# Mutating a minibinder against a streptococcal DUF7832 protein

The binder covers a mostly helical surface of a DUF7832 domain-containing protein from Streptococcus, where aromatic and aliphatic side chains mix with polar ones and a loop runs alongside. All structures and binding outcomes here are computed predictions, with no assay behind them.

Target sequence, possibly one domain of the full protein: MTVENRLLDKADWYFENALTNYLHSYSLQKEELTQKDYREIYRWAVNHIGFFVTWLIQHDAKEMMSPDEETVFQSVKNEQTLGVDYLLDWCDGKLGTMDITKDFQAFVNDYYEHQYMDDYSEFVVYDLYDLPLEFLGSWEDYHQFAPVIDQAYAHYLAGKRFH

Starting binder, 81 residues in three helices: QERDLRVEVAEALDVLRPLMIEMIKEVLKEDPDEDKDEVMKRVAEDVREYLEDRGFDEEMIQMVMGIVDLILVNLIRSVRD

The two are predicted to dock like this:
Amino acid sequence: MTVENRLLDKADWYFENALTNYLHSYSLQKEELTQKDYREIYRWAVNHIGFFVTWLIQHDAKEMMSPDEETVFQSVKNEQTLGVDYLLDWCDGKLGTMDITKDFQAFVNDYYEHQYMDDYSEFVVYDLYDLPLEFLGSWEDYHQFAPVIDQAYAHYLAGKRFH
Amino acid sequence: QERDLRVEVAEALDVLRPLMIEMIKEVLKEDPDEDKDEVMKRVAEDVREYLEDRGFDEEMIQMVMGIVDLILVNLIRSVRD
Repeated sequence: MTVENRLLDKADWYFENALTNYLHSYSLQKEELTQKDYREIYRWAVNHIGFFVTWLIQHDAKEMMSPDEETVFQSVKNEQTLGVDYLLDWCDGKLGTMDITKDFQAFVNDYYEHQYMDDYSEFVVYDLYDLPLEFLGSWEDYHQFAPVIDQAYAHYLAGKRFH
Repeated sequence: QERDLRVEVAEALDVLRPLMIEMIKEVLKEDPDEDKDEVMKRVAEDVREYLEDRGFDEEMIQMVMGIVDLILVNLIRSVRD
């Protein structure tokens, strides 16, 4: 089956909300923001994508688009670099179907577009007592979250469909 | 008696989800090919206004709006399909 190459998600869809949250959280005006602030705002905007990309990498389900990515890819696998930072620096803040290995494309196309955002949001609010688009998750936070995706994948393999 | 903010967020989302679908439909009725970024922006503005009109404080609004953006991506696709 041929899977169409398409955009699943991108940072730019969430940037304005993350910016608003950041300004509120730090009692700042937009004119006061530095490049360091904008980097953190982008981190807040993509944490949900970064957690999913981390899961893909840890399951050998993420395509490297260039051999130049090898070192940072291994750094994420070894938990030395956040998947968020890999996503921003090497993936332009975007997740597309080309980023996903053939064996995982059917699962990701179904789960990511129909259920993942609800699962992520419920976890962040109810298990972390935090707010989506308002924080950067640690590796420890990822490890608490990863079983949610593991369970979704196990259910998919057992015949569940999320659409 | 004290209520968990999580319960209040969940209750707000239950009410908002069908409203967001209608808001998306209204935006797309005006321009069926509207850019997704613009649809998200317009619906998010309407949701925030709804919450403010209902008397939600800023902390609760921030919690709800964080989830709304994530949900809107999938809802817009669902309405267009």

Mutations are always in the binder. Each mutant is made from and compared with the baseline, the best design so far.

## 1. p.Arg6Tyr and p.Leu70Asn

Arg6, in helix 1, lies against target Tyr126 and Tyr129. Leu70, in helix 3, sits in a target pocket of Tyr14, His48, Met117, Tyr120 and Pro132. In terms of predicted binding, the pair is a large step backward. No reliable pose emerges. Burying a polar amide in this largely hydrophobic pocket is probably costly, though Tyr6 may contribute.

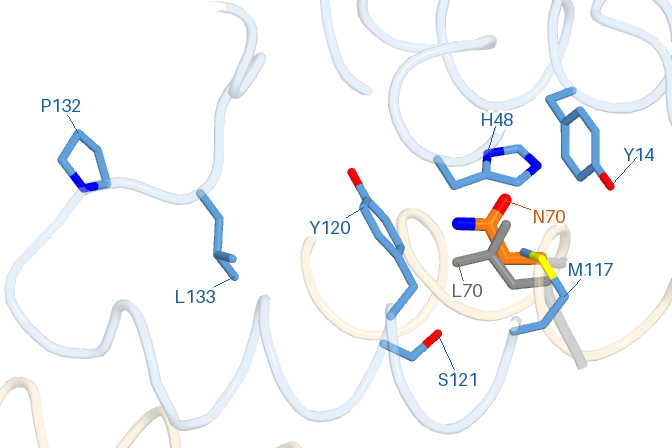
p.Leu70Asn near target Tyr14, His48, Met117 and Tyr120, with the old side chain gray, the new one orange and target residues blue. Here and below, any dashes link polar atoms that lie close in one sampled model; the discussion ignores those that don't recur across predictions.

## 2. p.Asp37Tyr and p.Gln62Tyr

Asp37, in helix 2, forms a salt bridge with target Lys10 and a hydrogen bond with Trp13. Gln62, in helix 3, hydrogen-bonds to target His24. The pair is likely a wash. Tyr37 rests on target Trp13, and Tyr62 on Thr20 and His24, so ring contacts may offset the lost polar bonds.

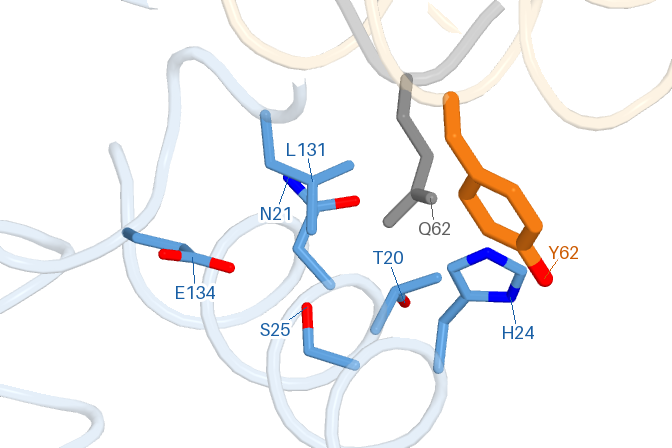
p.Gln62Tyr near target Thr20, Asn21 and His24.

## 3. p.Met40Ala and p.Leu70Lys

Met40, in helix 2, leans on target Trp13, while Leu70 fills the pocket. The mutant's predicted grip loosens sharply, and its placement is uncertain. Lysine would bring charge into a greasy site and alanine would cover less of the tryptophan; either could hurt.

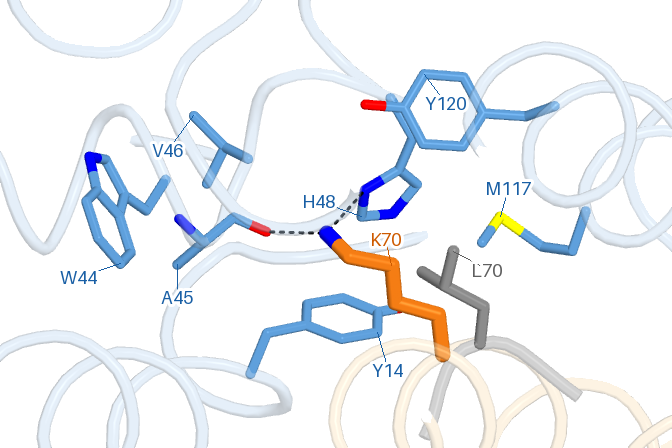
p.Leu70Lys near target Tyr14, His48, Met117 and Tyr120.

## 4. p.Glu58Tyr and p.Leu70Phe

Glu58, in helix 3, touches target His24, and Leu70 is the pocket residue. With these mutations, predicted affinity falls steeply. The model finds no dependable arrangement. Phenylalanine is hydrophobic but may be too bulky here, although the effect of Tyr58 cannot be separated.

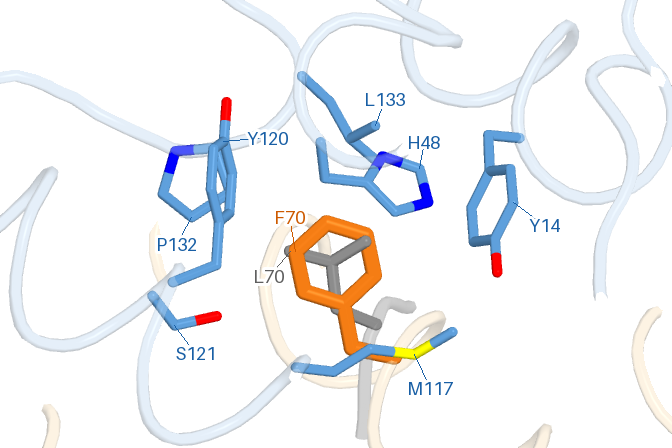
p.Leu70Phe among target Tyr14, His48, Met117 and Tyr120.

## 5. p.Arg17Trp, p.Met40Leu and p.Leu70Ile

Arg17, in helix 1, grazes target Asp118. Met40 contacts target Trp13, and Leu70 the pocket. For predicted binding, the trio is a step backward. The pose is again unresolved. Isoleucine matches leucine in size but branches closer to the backbone, so pocket shape may matter, if the other mutations are not responsible.

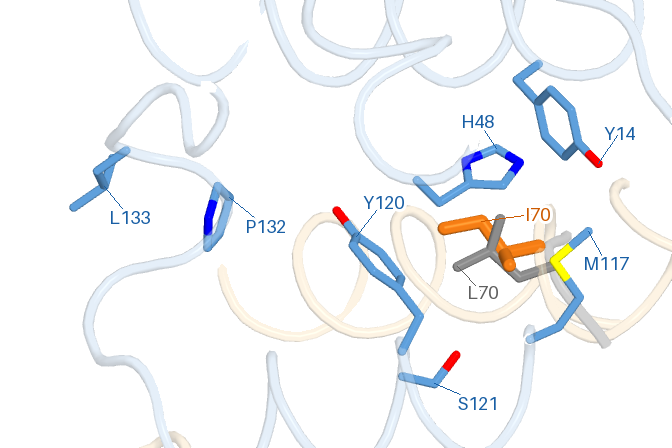
p.Leu70Ile among target Tyr14, Met117, Tyr120 and Pro132.

## 6. p.Arg48Gln

Arg48, in helix 2, only brushes target Thr20. The mutation is likely neutral. Gln48 makes no lasting contact, and binder Gln62 loses its hydrogen bond to target His24. Neither interaction seems important to this baseline.

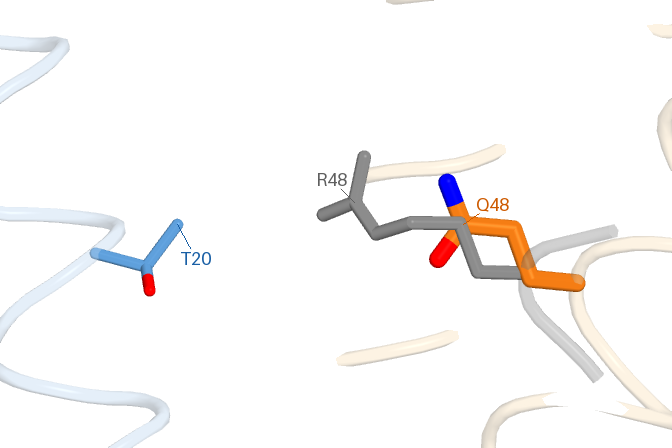
p.Arg48Gln near target Thr20.

## 7. p.Gln62Tyr and p.Leu70Ala

Gln62 bonds to target His24, and Leu70 reaches into the pocket beside target Met117. The modelled grip loosens, with no trustworthy pose. Since Tyr62 is tolerated in mutant 2, the likelier cause is alanine leaving the pocket underfilled.

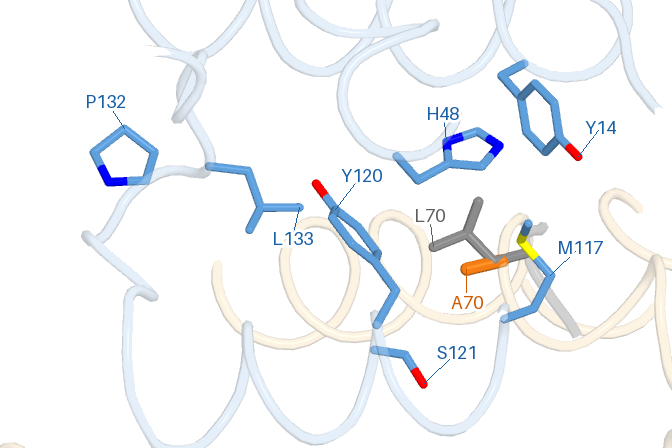
p.Leu70Ala among target Tyr14, His48, Met117 and Tyr120.

## 8. p.Gly66Gln

Gly66, in helix 3, sits lightly against target Asn17, Pro132 and Leu133. With glutamine, predicted affinity rises, and this mutant becomes the baseline. Gln66 adds only a faint contact with target Asn21. Binder Arg48 now bonds to target Asn17 and Asn21, while Gln62 leaves His24. The gain may come from this rearrangement or from glutamine's greater preference for helices.

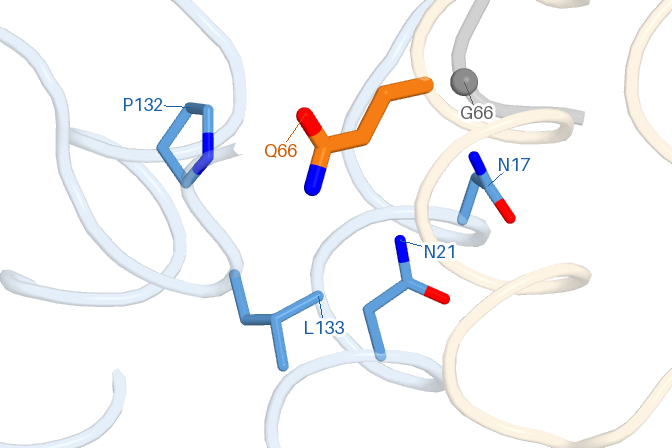
p.Gly66Gln beside target Asn17, Asn21, Pro132 and Leu133.

## 9. p.Met63Leu

Met63, in helix 3, meets Leu131 and Pro132 in the target's loop. In predicted binding, the mutation is neither a gain nor a loss. Leu63 keeps only the Leu131 contact, and binder Asn74 comes against target Met117. Either hydrophobic side chain appears adequate in this setting.

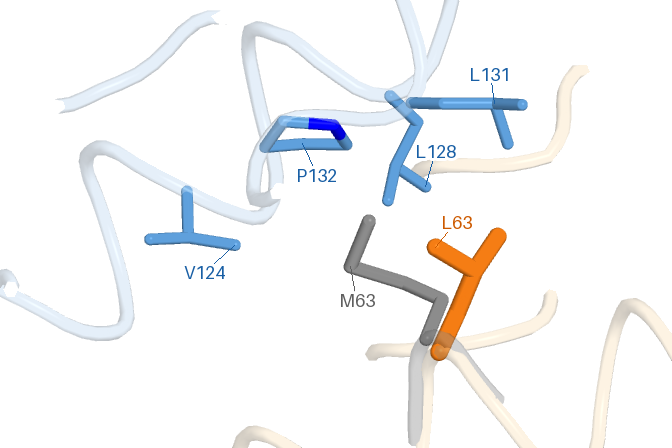
p.Met63Leu beside target Leu131 and Pro132.

## 10. p.Met40Tyr and p.Glu59Trp

Met40 rests on target Trp13, and Glu59, in helix 3, on target Leu133. The pair is likely a major setback. Tyr40 bonds to the Trp13 backbone, Trp59 lies against target His24 instead, and binder Arg48 loses its bonds to target Asn17 and Asn21. The large rings seem to shift the binder into a poorer fit.

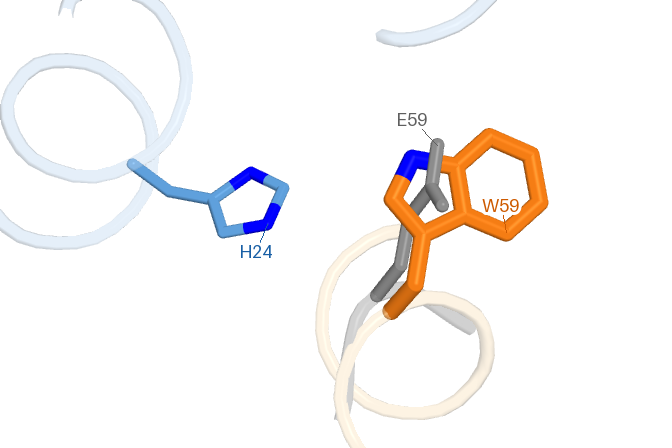
p.Glu59Trp near target His24, with the old binder laid onto the new pose.

## 11. p.Asp37Glu and p.Asp69Ser

In this baseline, Asp37 touches target Trp13. Asp69, in helix 3, contacts target Tyr14 and hydrogen-bonds to Asn17. The predicted grip neither tightens nor loosens. Glu37 forms a salt bridge with target Lys10 but approaches the like-charged Asp12, and Ser69 touches Asn17 without bonding. Gains and losses plausibly cancel.

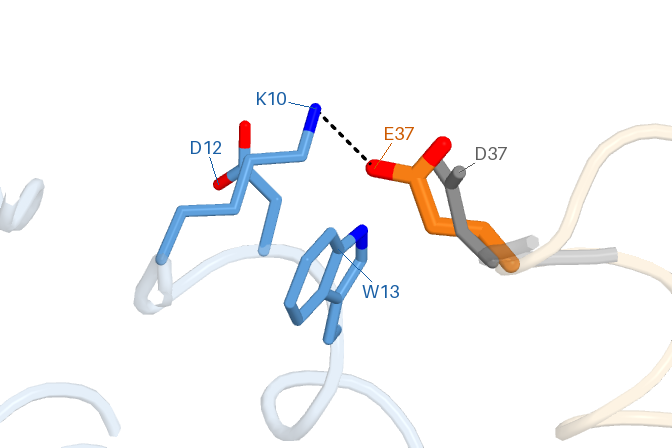
p.Asp37Glu near target Lys10, Asp12 and Trp13.

## 12. p.Gln62Leu and p.Asp81Gln

Gln62 now touches target Asn21 and bonds to Ser25. Asp81, the last residue, has no stable partner. With the pair, computed affinity rises, and both mutations carry forward. Leu62 lies against target Asn21 and His24, while Gln81 stays free. Binder Arg77 gains a salt bridge with target Glu113, and Arg48 loses its contacts. Leucine's nonpolar contact may help, as may removing a negative charge near an acidic surface.

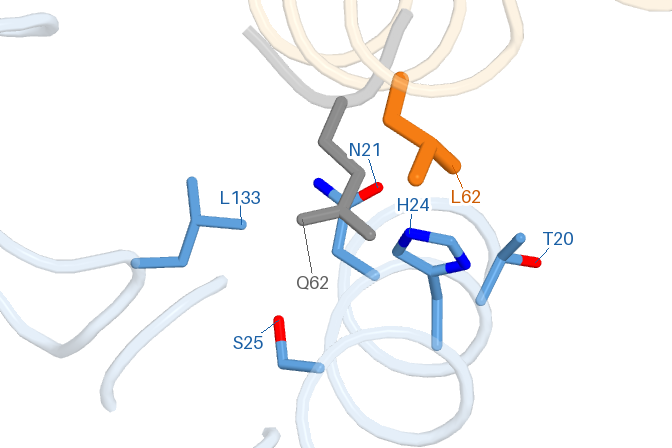
p.Gln62Leu near target Asn21, His24 and Ser25.

## 13. p.Lys36Met and p.Asp69Asn

Lys36, in helix 2, lies along target Trp13, and Asp69 contacts target Tyr14 and bonds to Asn17. In terms of predicted binding, the pair is an improvement and enters the baseline. Met36 keeps the Trp13 contact and Asn69 touches Asn17, but binder Asp37 loses its salt bridge. The contacts do not explain the gain; uncharged side chains may simply cost less to bury.

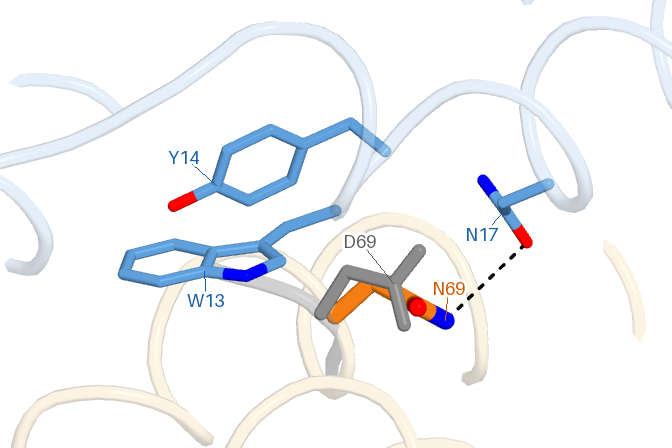
p.Asp69Asn beside target Trp13, Tyr14 and Asn17.

## 14. p.Ala10Met, p.Met40Leu and p.Arg77Asn

Ala10, in helix 1, skims target Tyr126, and Met40 contacts target Trp13. Arg77, in helix 3, pairs with target Glu113 and bonds to the backbone of Leu7 and Leu8. The trio is likely an improvement, and the baseline takes all three.

Met10 spreads across target Glu122, Val125 and Tyr126, Leu40 stays on Trp13, and Asn77 bonds to the Glu113 backbone. Binder Asp37 regains its salt bridge. Methionine's added coverage is a plausible contributor, but no mutation is isolated.

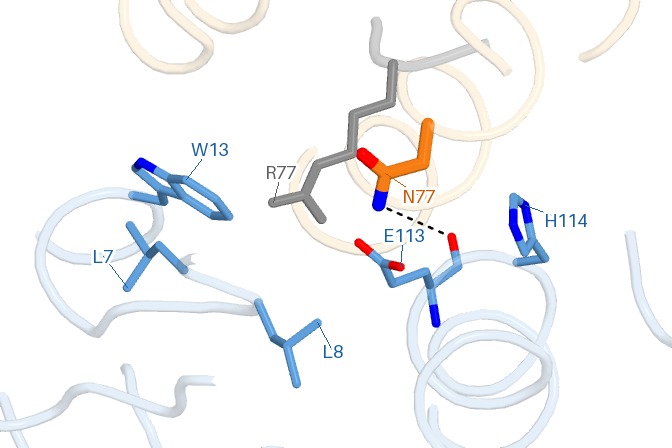
p.Arg77Asn near target Leu7, Leu8, Glu113 and His114.

## 15. p.Val7Asp and p.Leu62Arg

Val7, in helix 1, just reaches target Tyr126, and Leu62 covers target Thr20 and His24. The predicted grip loosens greatly. Asp7 bonds to Tyr126 and Arg62 to His24, but binder Val73 loses target Met117 and Asn74 loses target Gln115. The new hydrogen bonds apparently fail to repay the disturbance farther along helix 3.

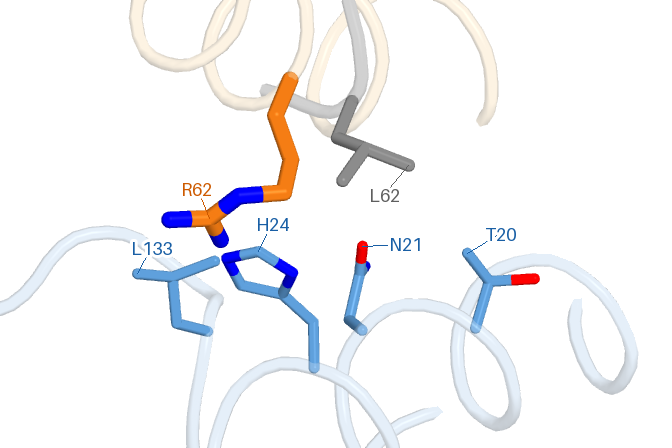
p.Leu62Arg near target Thr20, Asn21 and His24.

## 16. p.Leu62Arg and p.Gln66Gly

Leu62 rests on target Thr20 and His24. Gln66 now contacts target Asn21, Pro132 and Leu133, bonding to the Leu133 backbone. With the pair, predicted affinity stays where it was. Arg62 keeps leucine's contacts, bonds to Asn21 and forms a salt bridge with target Glu134, while Gly66 makes little contact. Glycine may give arginine room to recover what glutamine supplied.

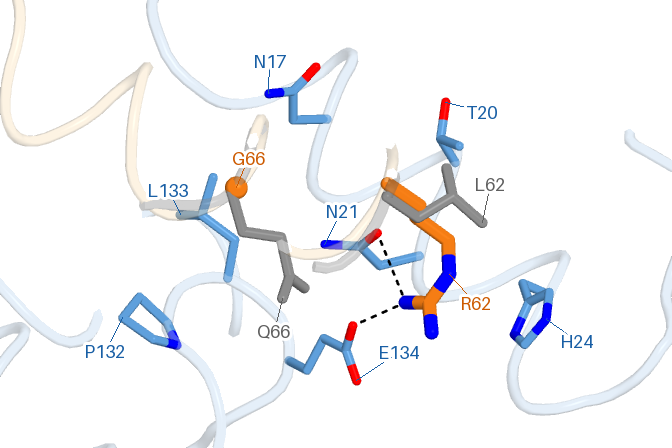
p.Leu62Arg and p.Gln66Gly near target Asn21, His24, Leu133 and Glu134.

## 17. p.Asp37Glu, p.Leu62Arg and p.Met63Leu

Asp37 bonds to target Lys10 and Trp13, Leu62 meets Thr20 and His24, and Met63 meets Leu131 and Pro132. For predicted binding, this is a large step backward. Glu37 keeps only faint contacts, Arg62 touches just His24, and Leu63 disengages. Binder Met65 and Asn69 also lose hydrogen bonds. Each mutation appears in an earlier neutral mutant, so context seems decisive, perhaps including Arg62 sitting beside Gln66.

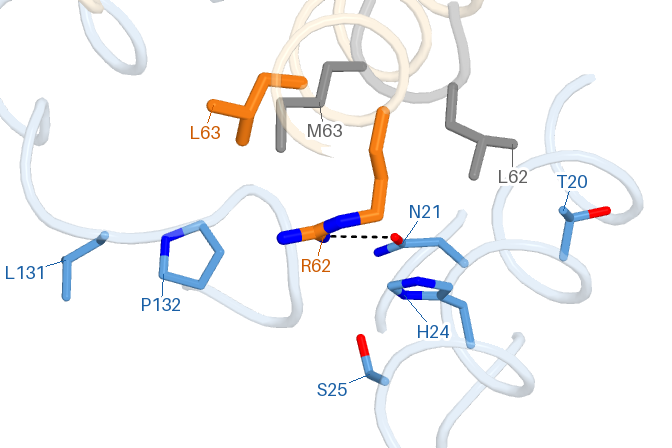
p.Leu62Arg and p.Met63Leu near target Thr20, His24, Leu131 and Pro132.

## 18. p.Val7Asp, p.Ile67Val and p.Asn74Gly

Val7 grazes target Tyr126. In helix 3, Ile67 lightly touches target Ser121, Val125, Leu131 and Leu133, and Asn74 hydrogen-bonds along the target backbone from Tyr112 to Met117. The trio is likely a setback. Asp7 bonds to Tyr126, Val67 reaches less far, and Gly74 only brushes target Glu113. Losing the asparagine's bonds is a plausible cause, though Asp7 also appears in the weaker mutant 15.

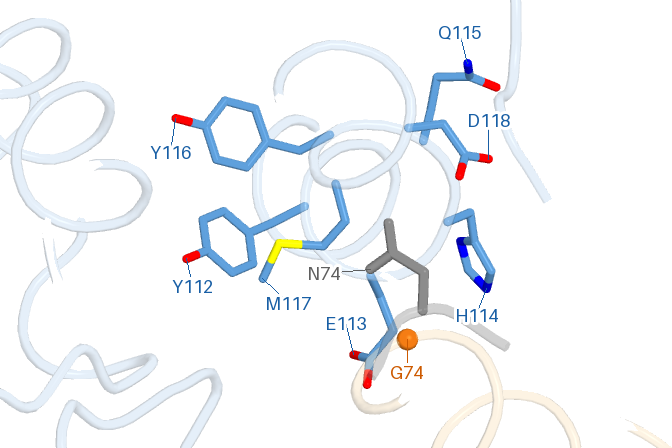
p.Asn74Gly beside target residues Tyr112 to Asp118.

## The final design

Mutant 14 is the best overall, predicted to bind far better than the start and with a confidently modelled interface. It carries p.Ala10Met, p.Lys36Met, p.Met40Leu, p.Gln62Leu, p.Gly66Gln, p.Asp69Asn, p.Arg77Asn and p.Asp81Gln.

Final sequence: QERDLRVEVMEALDVLRPLMIEMIKEVLKEDPDEDMDEVLKRVAEDVREYLEDRGFDEEMILMVMQIVNLILVNLINSVRQ

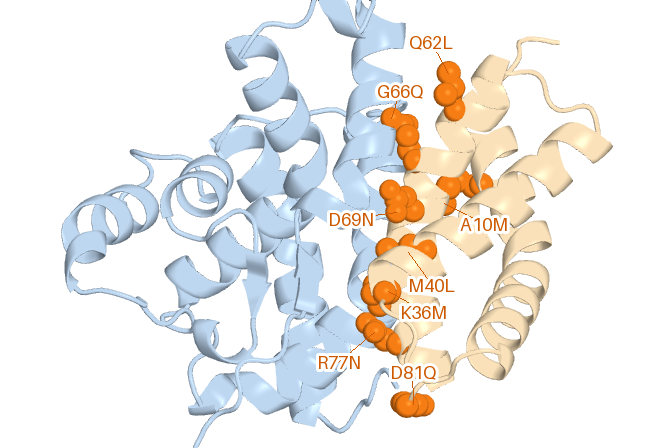
The final complex, with the target pale blue, the binder pale orange and side chains that differ from the start as orange spheres.

## What this target wants from a binder

The predictions favor a central helix with leucine at binder position 70, in the pocket of target Tyr14, His48, Met117 and Tyr120. Every replacement tried fares worse, though each comes with other mutations. Along that helix, they favor amides within reach of the target backbone: Gln66 by target Leu133, Asn69 by Trp13, Asn74 by the stretch from Tyr112 to Met117, and Asn77 by Glu113. Only Gln66 has a predicted benefit shown on its own.

Around this core, medium-sized hydrophobic side chains suit the modelled interface. Binder Met36, Leu40 and Val73 cover target Trp13, with Asp37 pairing with target Lys10 nearby. Binder Met10 covers target Val125 and Tyr126, Leu62 covers Thr20 and His24, and Met63 meets the loop.

The predictions argue against changing Leu70, placing large rings at binder positions 40 and 59 together, and combinations containing Asp7, Gly74, or Arg62 beside Gln66. A new hydrogen bond is a poor trade when the central helix loses its own contacts.